Q: The target is a dual specificity protein phosphatase family protein from an unclassified Leptolyngbya.

Target sequence: MAWLLPGLLAFGSLPREGDSQRFHQLGIRSVLTLCAAQEGDIPADMPQQFDWLRVMLPDSRYAARPDATQMARAVCFIHTQVSQKTPVYVHCLAGIERSPAVCIAYLCCHQDLELWEAIHQVKQVRPQVLLTEVQLQAIRQLIP

Starting minibinder: SREERIRRARREISEELYYAQGAGNARRIAELFEKMADTEKSVREFRRKYEILKDFLRSEAATPEQRREYERQIRRMERELRRFERRHR

A model of the two together, with the target as the first chain:
């Protein structure tokens, strides 16, 4: 887990058993899940204990471009939570491709960062981040 | 409008900068920083961008030759920052 906006926005890998209690202790109150259910189980109590949304984005292994509508839904969820001061955790499976890509899009759309700046900020808190060209194209389509 | 032209120019620089960083092309990074001066309105913001790119180049230098080249391009960017500061006093 890496805090992108301290106390408001974190991103990372698939939550494990026991993480619902840990997230509450860290102040997290909402969860955005970007991976498909078949990629791994989230803690069963998480959809009931958090303001939870699933926005499935394609795994980079399939070379599929993320749908712009799904990217916009994900960014909108983050913006809603941050605007309400509700701390949000954004995750995919490994936390190195899809969740960073959505966070970069959010920073560009709602934090007035240019693409290269948003990428830098995300890599500062999670150096393993890797972006595919198709993810960058999807982000560019959302930037005003 | 002028604002739309500025926004488009910033987006183009941002895209080229991403590729220049991925390629380790320090000369292109410095060139793009110089182009940013045409669309930047704030000394604080331009200095912040300088610091980010300087830190990136220093973190990416793996060989003594790369360090010499990257420091040369950092000095080039610093000269542009000083020029910008004088223009926007």
């Amino acid at each position: 887990m890496a805090w992108l906006l301290p106390g408001l926005l974190a991103f990372g890998s698939l939550p494990r058993e026991g993480d619902s209690q840990r997230f509450h202790q860290l102040g997290i109150r909402s969860v955005l899940t970007l991976c498909a259910a078949q990629e791994g189980d989230i803690p069963a109590d998480m959809p009931q204990q958090f303001d939870w949304l699933r926005v499935m984005l394609p795994d980079s292994r399939y070379a599929a471009r993320p749908d712009a509508t799904q990217m916009a839904r994900a960014v909108c969820f983050i913006h809603t939570q941050v605007s309400q001061k509700t701390p949000v955790y954004v995750h995919c499976l490994a936390g190195i491709e899809r969740s960073p890509a959505v966070c970069i899009a959010y920073l560009c759309c709602h934090q007035d960062l240019e693409l290269w700046e948003a990428i830098h900020q995300v890599k500062q808190v999670r150096p393993q981040v890797l972006l595919t060209e198709v993810q960058l194209q999807a982000i560019r389509q959302l930037i005003p | 409008s002028r604002e739309e032209r500025i926004r488009r120019a910033r987006r183009e620089i941002s895209e080229e900068l991403y590729y220049a960083q991925g390629a380790g092309n320090a000369r292109r990074i410095a060139e793009l920083f110089e182009k940013m001066a045409d669309t930047e309105k704030s000394v604080r913001e331009f200095r912040r961008k300088y610091e980010i790119l300087k830190d990136f180049l220093r973190s990416e230098a793996a060989t003594p030759e790369q360090r010499r080249e990257y420091e040369r391009q950092i000095r080039r960017m610093e000269r542009e920052l000083r020029r910008f500061e004088r223009r926007h006093r």

A: Every structure and outcome here is a model's prediction, and none is a measurement.

Q: The first round is L17N. L17, in the binder's first helix, packs against the target's W116. Is the variant predicted to bind worse?

A: Yes, worse, and the model no longer places the binder with confidence. Asparagine is polar and probably a poor substitute for leucine against tryptophan's broad ring. L17 stays.

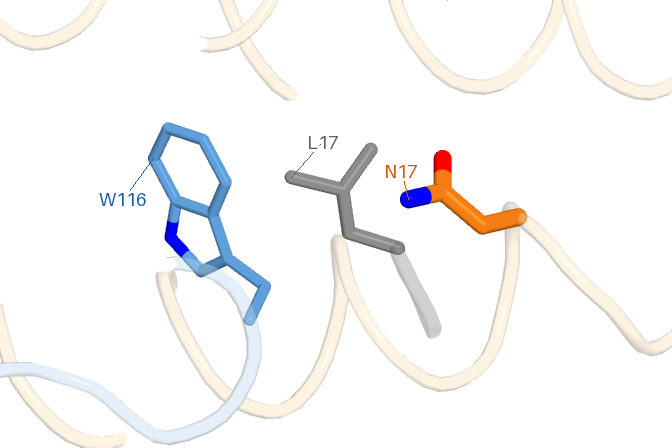
L17N, laid onto the earlier design's pose, beside the target's W116, with the old side chain gray, the new one orange and target residues blue. Here and below, any dashes link polar atoms that lie close in one sampled model; the text goes by what most predictions agree on, which may be fewer bonds.

Q: R10, in the same helix, only grazes the target's E114. Would R10H be expected to lose grip?

A: Yes, its predicted grip loosens, and no reliable pose emerges. So faint a contact hardly explains that, though arginine's positive charge may matter near the acidic E114. R10 stays.

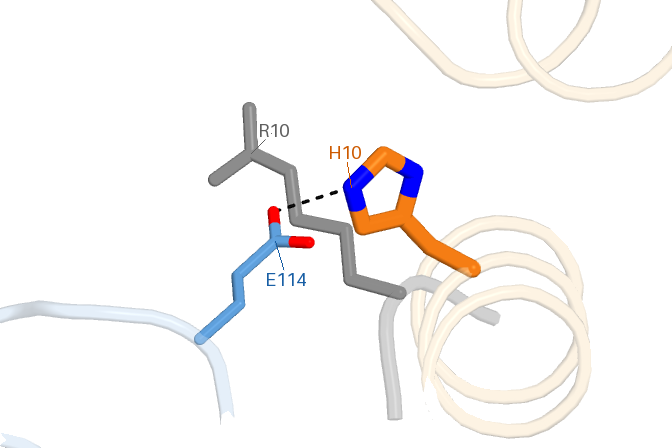
R10H and the target's E114.

Q: L53, in the binder's third helix, rests against the target's W116. True or false: with L53N, predicted binding falls below that of the best design so far.

A: True, and the binder's placement becomes uncertain. As at position 17, a polar amide likely cannot replace leucine's hydrophobic packing.

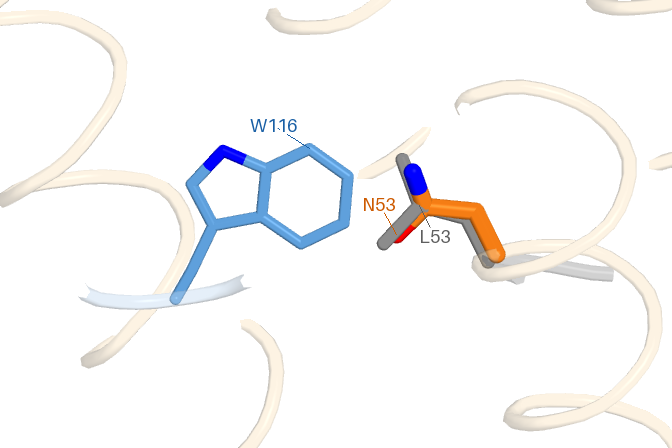
L53N and the target's W116.

Q: S14, in the first helix, hydrogen bonds to the target's backbone at L115 and W116. Before I order S14V, does the model say it hurts?

A: Yes, predicted binding suffers, with no dependable pose. Valine has no hydroxyl to make those bonds, and its branched shape may crowd the target's backbone. Serine stays.

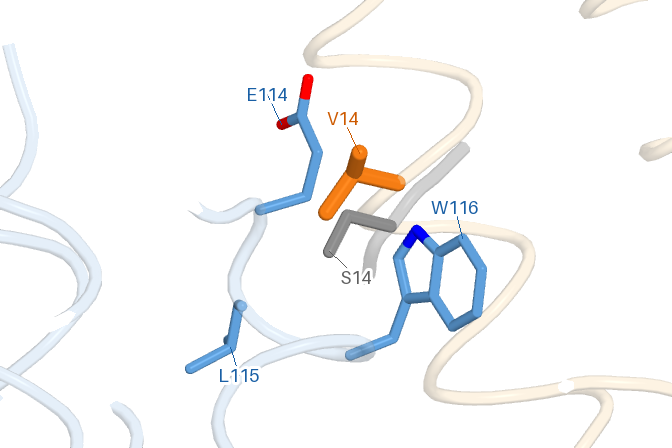
S14V with the target's E114, L115 and W116.

Q: K49, in the third helix, forms a salt bridge with the target's E114 and lies against W116. Pick the word for K49Q's predicted binding: stronger or weaker?

A: Weaker, and the model cannot settle on a pose. Neutral glutamine cannot form the salt bridge, which may be part of the cost.

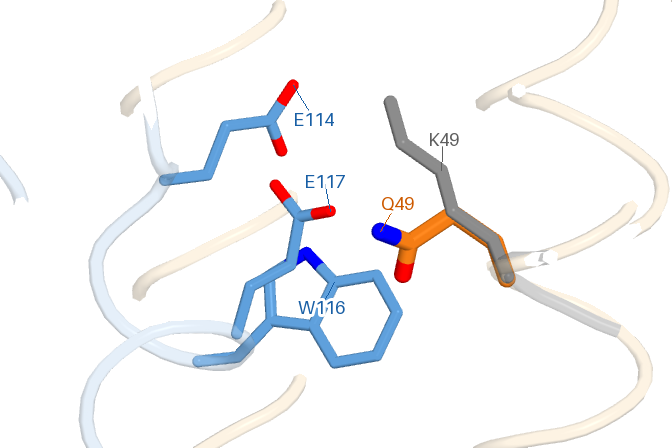
K49Q, laid onto the earlier design's pose, with the target's E114, W116 and E117.

Q: M36, in the second helix, also packs against the target's W116. Is M36I predicted to bind worse?

A: No, about equally. Isoleucine only brushes W116, so close packing from this position seems dispensable. With nothing gained, the starting sequence remains the best design so far.

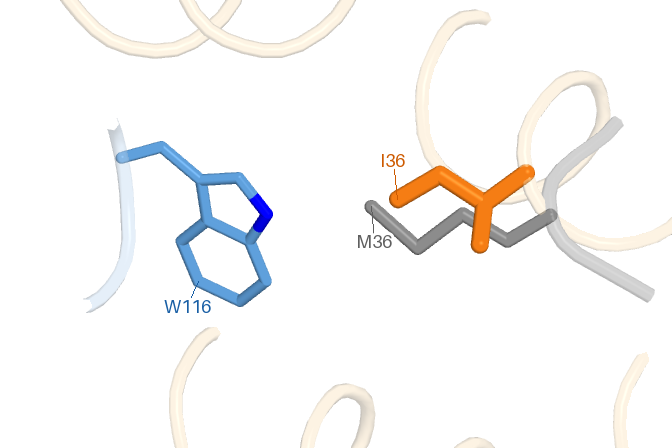
M36I and the target's W116.

Q: Back to K49, which touches the target's E114 and W116. Would K49R lose grip in the model?

A: Yes, its modelled grip loosens and the pose is uncertain. Arginine keeps the positive charge, so charge alone is not enough. Its broader tip may fit poorly where lysine's slim chain lies.

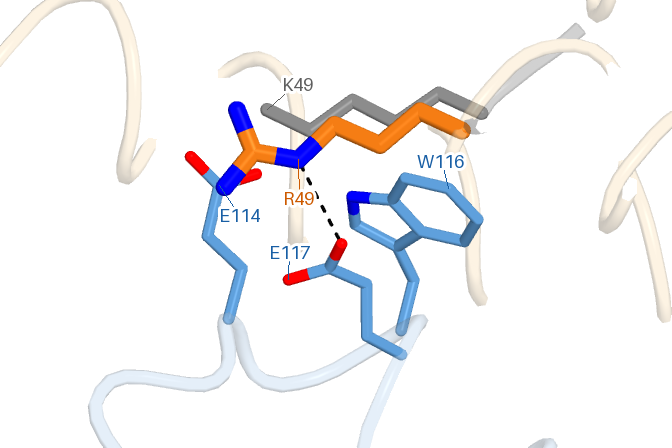
K49R with the target's E114, W116 and E117.

Q: K49Y puts an aromatic ring in place of that lysine between the target's E114 and W116. True or false: it is predicted to bind less well.

A: True, again without a trustworthy pose. Glutamine, arginine and tyrosine all fall short, which suggests the site needs both lysine's charge and its narrow shape. K49 stays.

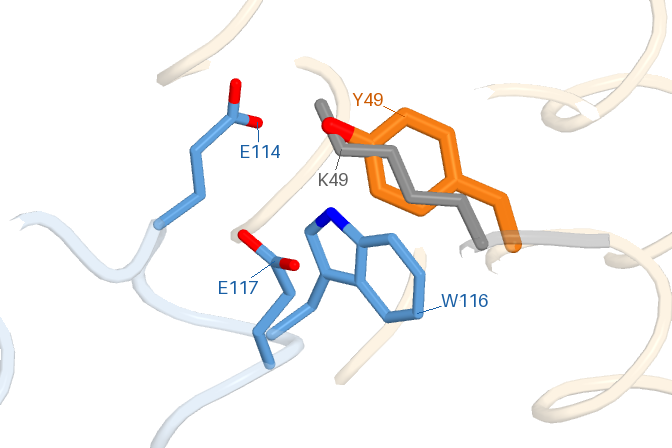
K49Y with the target's E114, W116 and E117.

Q: L53K replaces a leucine that packs against the target's W116. Before it goes on the order sheet, is it expected to hurt?

A: Yes, computed binding suffers, and the binder has no clear placement. Lysine has a hydrocarbon stem, but its charged end is probably unwelcome in this hydrophobic spot.

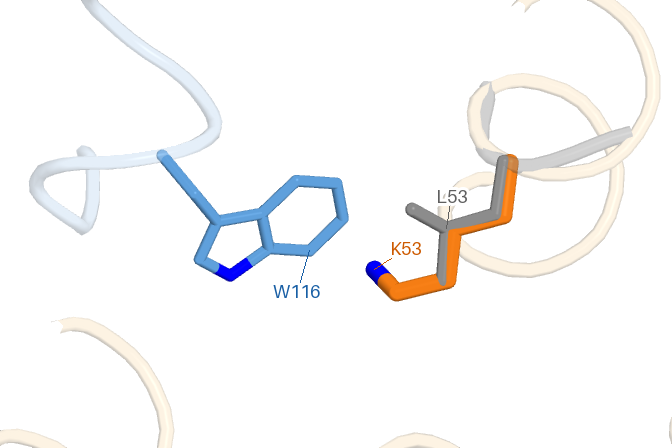
L53K, laid onto the earlier design's pose, beside the target's W116.

Q: Q21, in the first helix, makes no consistent contact with the target. Is Q21M's predicted binding stronger or weaker?

A: Stronger. Methionine packs against the target's W116 and H120, and the binder's F56 now meets H120 too. A long, flexible, nonpolar side chain likely extends the packing across both rings. The Q21M variant becomes the best design so far.

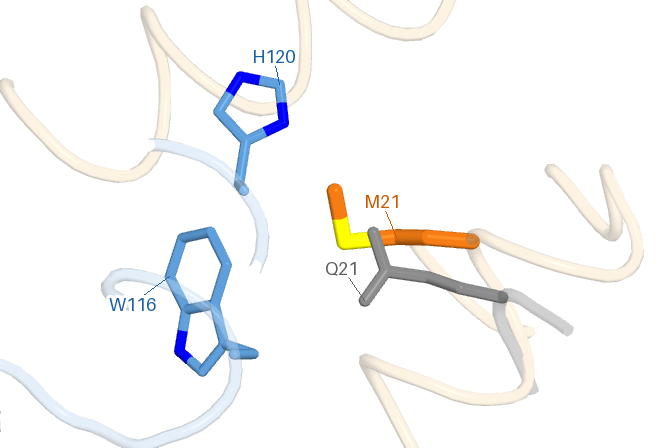
Q21M with the target's W116 and H120.

Q: On that design, L53 still leans on the target's W116. Is L53F predicted to bind worse?

A: Yes, worse. Phenylalanine still packs against W116, and the binder's E40 even ceases to sit near the target's like-charged E114, so the contacts don't explain the drop. With asparagine and lysine also worse, the position seems to want leucine's size and shape as well as its nonpolar character. L53 stays.

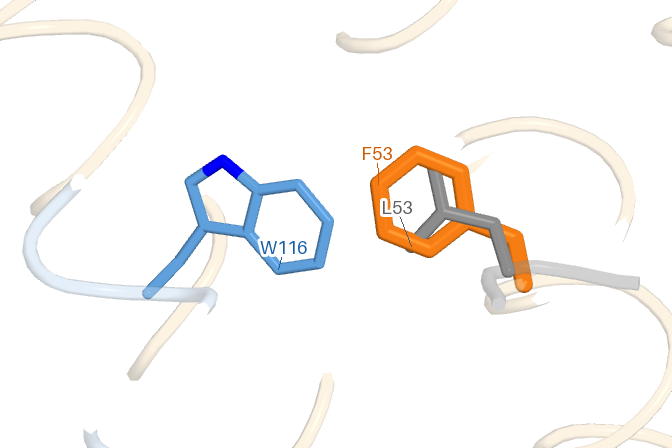
L53F and the target's W116.

Q: E15, in the first helix, forms a salt bridge with the target's R140 but sits near its negatively charged E133. Would E15D be expected to lose grip?

A: No, its predicted grip tightens. Aspartate keeps the salt bridge, packs against R140 and is no longer close to E133. The binder's R11 also gains a hydrogen bond to the target's backbone at P144. The shorter acid probably retains the attraction while easing the repulsion. E15D joins Q21M in the best design so far.

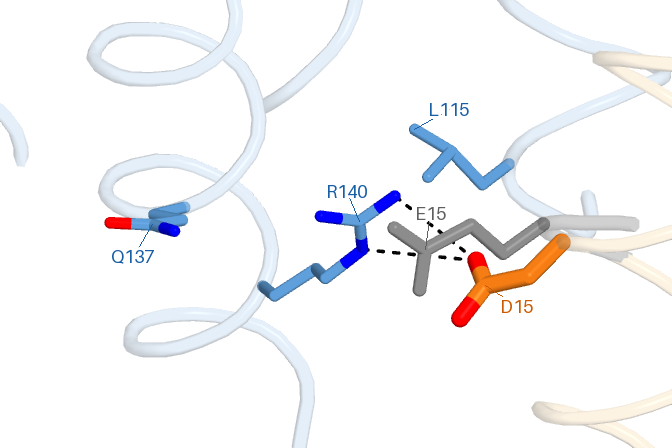
E15D with the target's L115, Q137 and R140.

Q: N25 lies in a binder loop with no regular target contact. True or false: N25D lowers predicted binding.

A: False; it is predicted to bind about as well. Aspartate makes no lasting contact either, so the added charge probably has little to act on. The mutation is not kept.

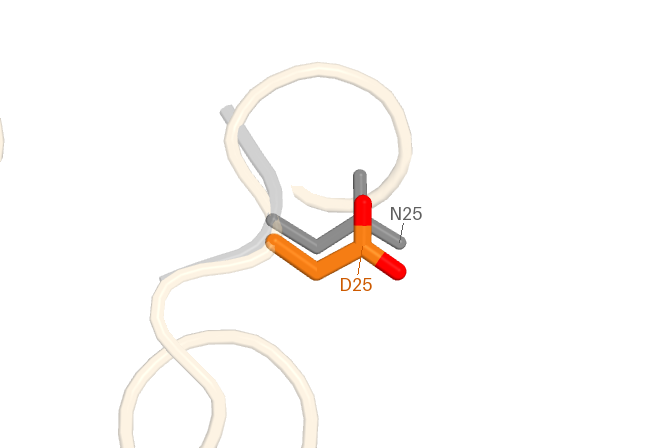
N25D, with no target residue close enough to be drawn.

Q: The binder's M21 lies against the target's W116 and H120. Before I order M21T, does the model say it hurts?

A: Yes, predicted binding suffers badly. Threonine holds no contact with the target. It seems too short to reach the rings, while the original glutamine had length but was probably too polar. M21 stays.

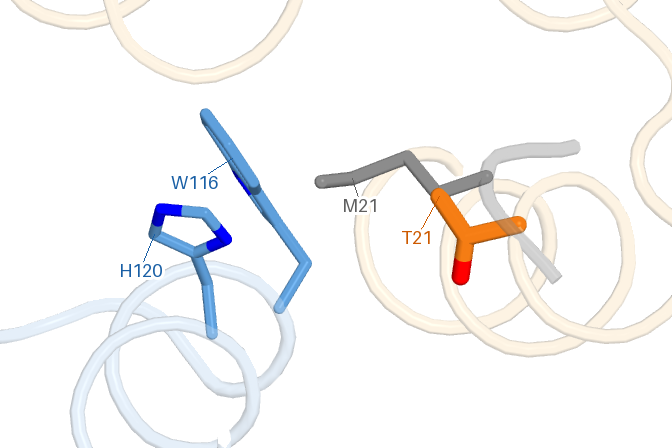
M21T with the target's W116 and H120.

Q: Next door in the first helix, G22 has no stable contact with the target. Is G22E predicted to be stronger or weaker?

A: Much stronger. Glutamate forms a salt bridge with the target's K123, and the binder's R10 now forms one with the target's E114. The new pairing with K123 likely helps, and replacing glycine may also steady the helix. G22E is carried forward with Q21M and E15D.

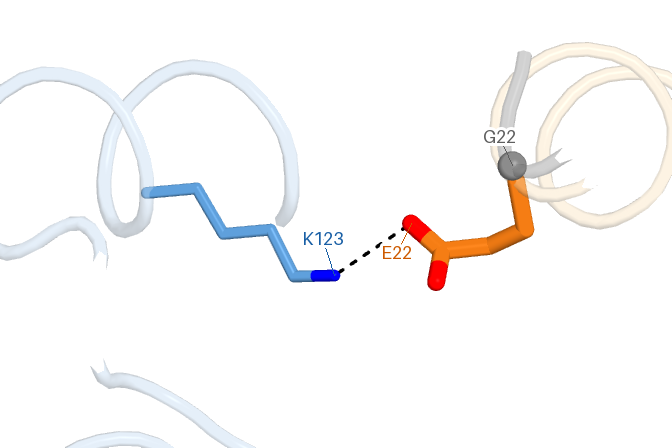
G22E and the target's K123.

Q: E60, in the third helix, doesn't reliably touch the target. Is E60Q predicted to bind worse?

A: No, about equally. Glutamine also stays clear of the target. The salt bridge between the binder's R10 and the target's E114 disappears, which suggests that pairing is not essential. The best design so far keeps E60.

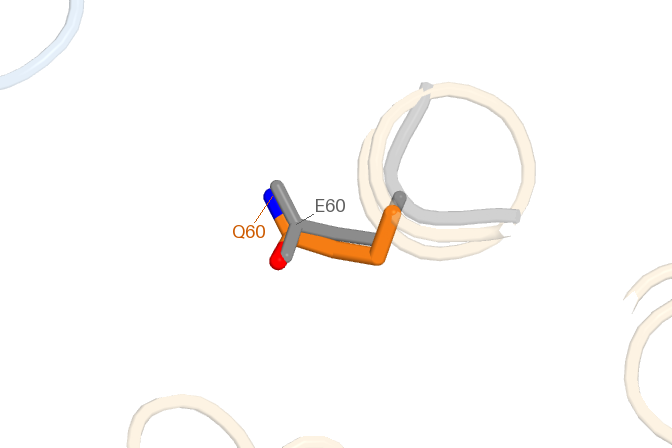
E60Q, with no target residue near enough to be drawn.

Q: F56, also in the third helix, packs against the target's H120. Would F56R lose grip in the model?

A: Yes, its modelled grip loosens. Arginine makes only glancing contact with H120. Phenylalanine's rigid, nonpolar ring probably covers the histidine better than a flexible, charged chain does. F56 stays.

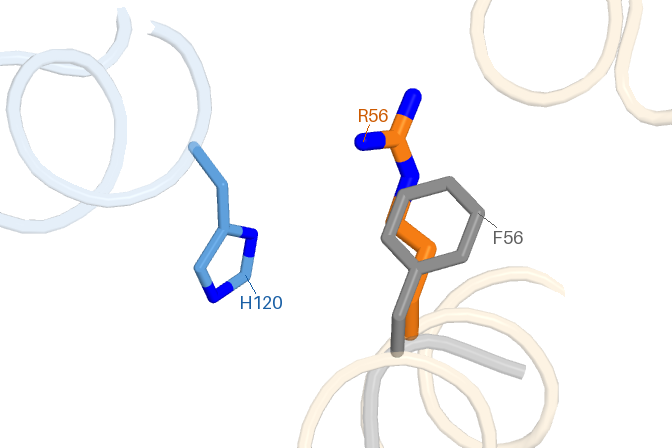
F56R and the target's H120.

Q: In the best design so far, the binder's R10 forms a salt bridge with the target's E114. True or false: R10G is predicted to bind less well.

A: True. Glycine makes no steady contact with the target. The lost bridge may not be the whole cause, since E60Q loses it without apparent harm, and R10H is worse even where arginine scarcely touches E114. Both replacements give up positive charge and favor a helix less than arginine does, and either effect could matter. R10 stays.

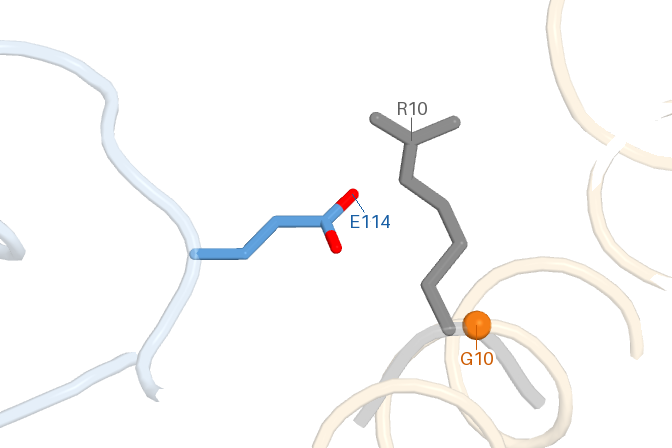
R10G and the target's E114.

Q: Which design is best overall?

A: The one carrying E15D, Q21M and G22E. It is predicted to bind far better than the start, and the model is confident of its interface.

Final sequence: SREERIRRARREISDELYYAMEAGNARRIAELFEKMADTEKSVREFRRKYEILKDFLRSEAATPEQRREYERQIRRMERELRRFERRHR

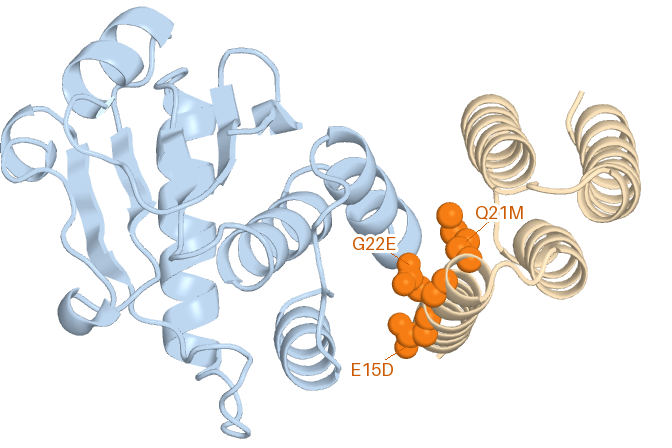
The whole final complex, with the target pale blue, the binder pale orange and the side chains that differ from the start as orange spheres.

Q: What does this target want from a binder?

A: The predictions favor nonpolar packing around the target's W116 and H120. On the binder, that means leucine at 17 and 53 against W116, a long methionine at 21 spanning both rings, and phenylalanine at 56 on H120. Beside this patch, they favor serine at 14, bonding to the target's backbone, and specifically lysine at 49, which lies on W116 and pairs with E114.

Around that core, they favor matched charges: a short acid at binder position 15 for the target's R140, glutamate at 22 for K123, and arginine at 10 near E114.

Other binder contacts appear in the model but are untested by mutation. I52 packs against the target's W116 and H120, and Y18 against I119 and L136. Y19 hydrogen bonds to E133 and R140, R11 bonds to the backbone of P144, and R48 pairs with E117. Binder positions 25, 36 and 60 tolerate the one conservative change tried at each.

The predictions argue against polar or charged replacements for the binder's residues at 17, 53 and 56, a bulky ring at 53, threonine at 21, losing the hydroxyl at 14, and an acid at 15 long enough to approach the target's E133. They also warn against assuming that similar residues are interchangeable: arginine for lysine at 49 weakens predicted binding, while aspartate for glutamate at 15 strengthens it.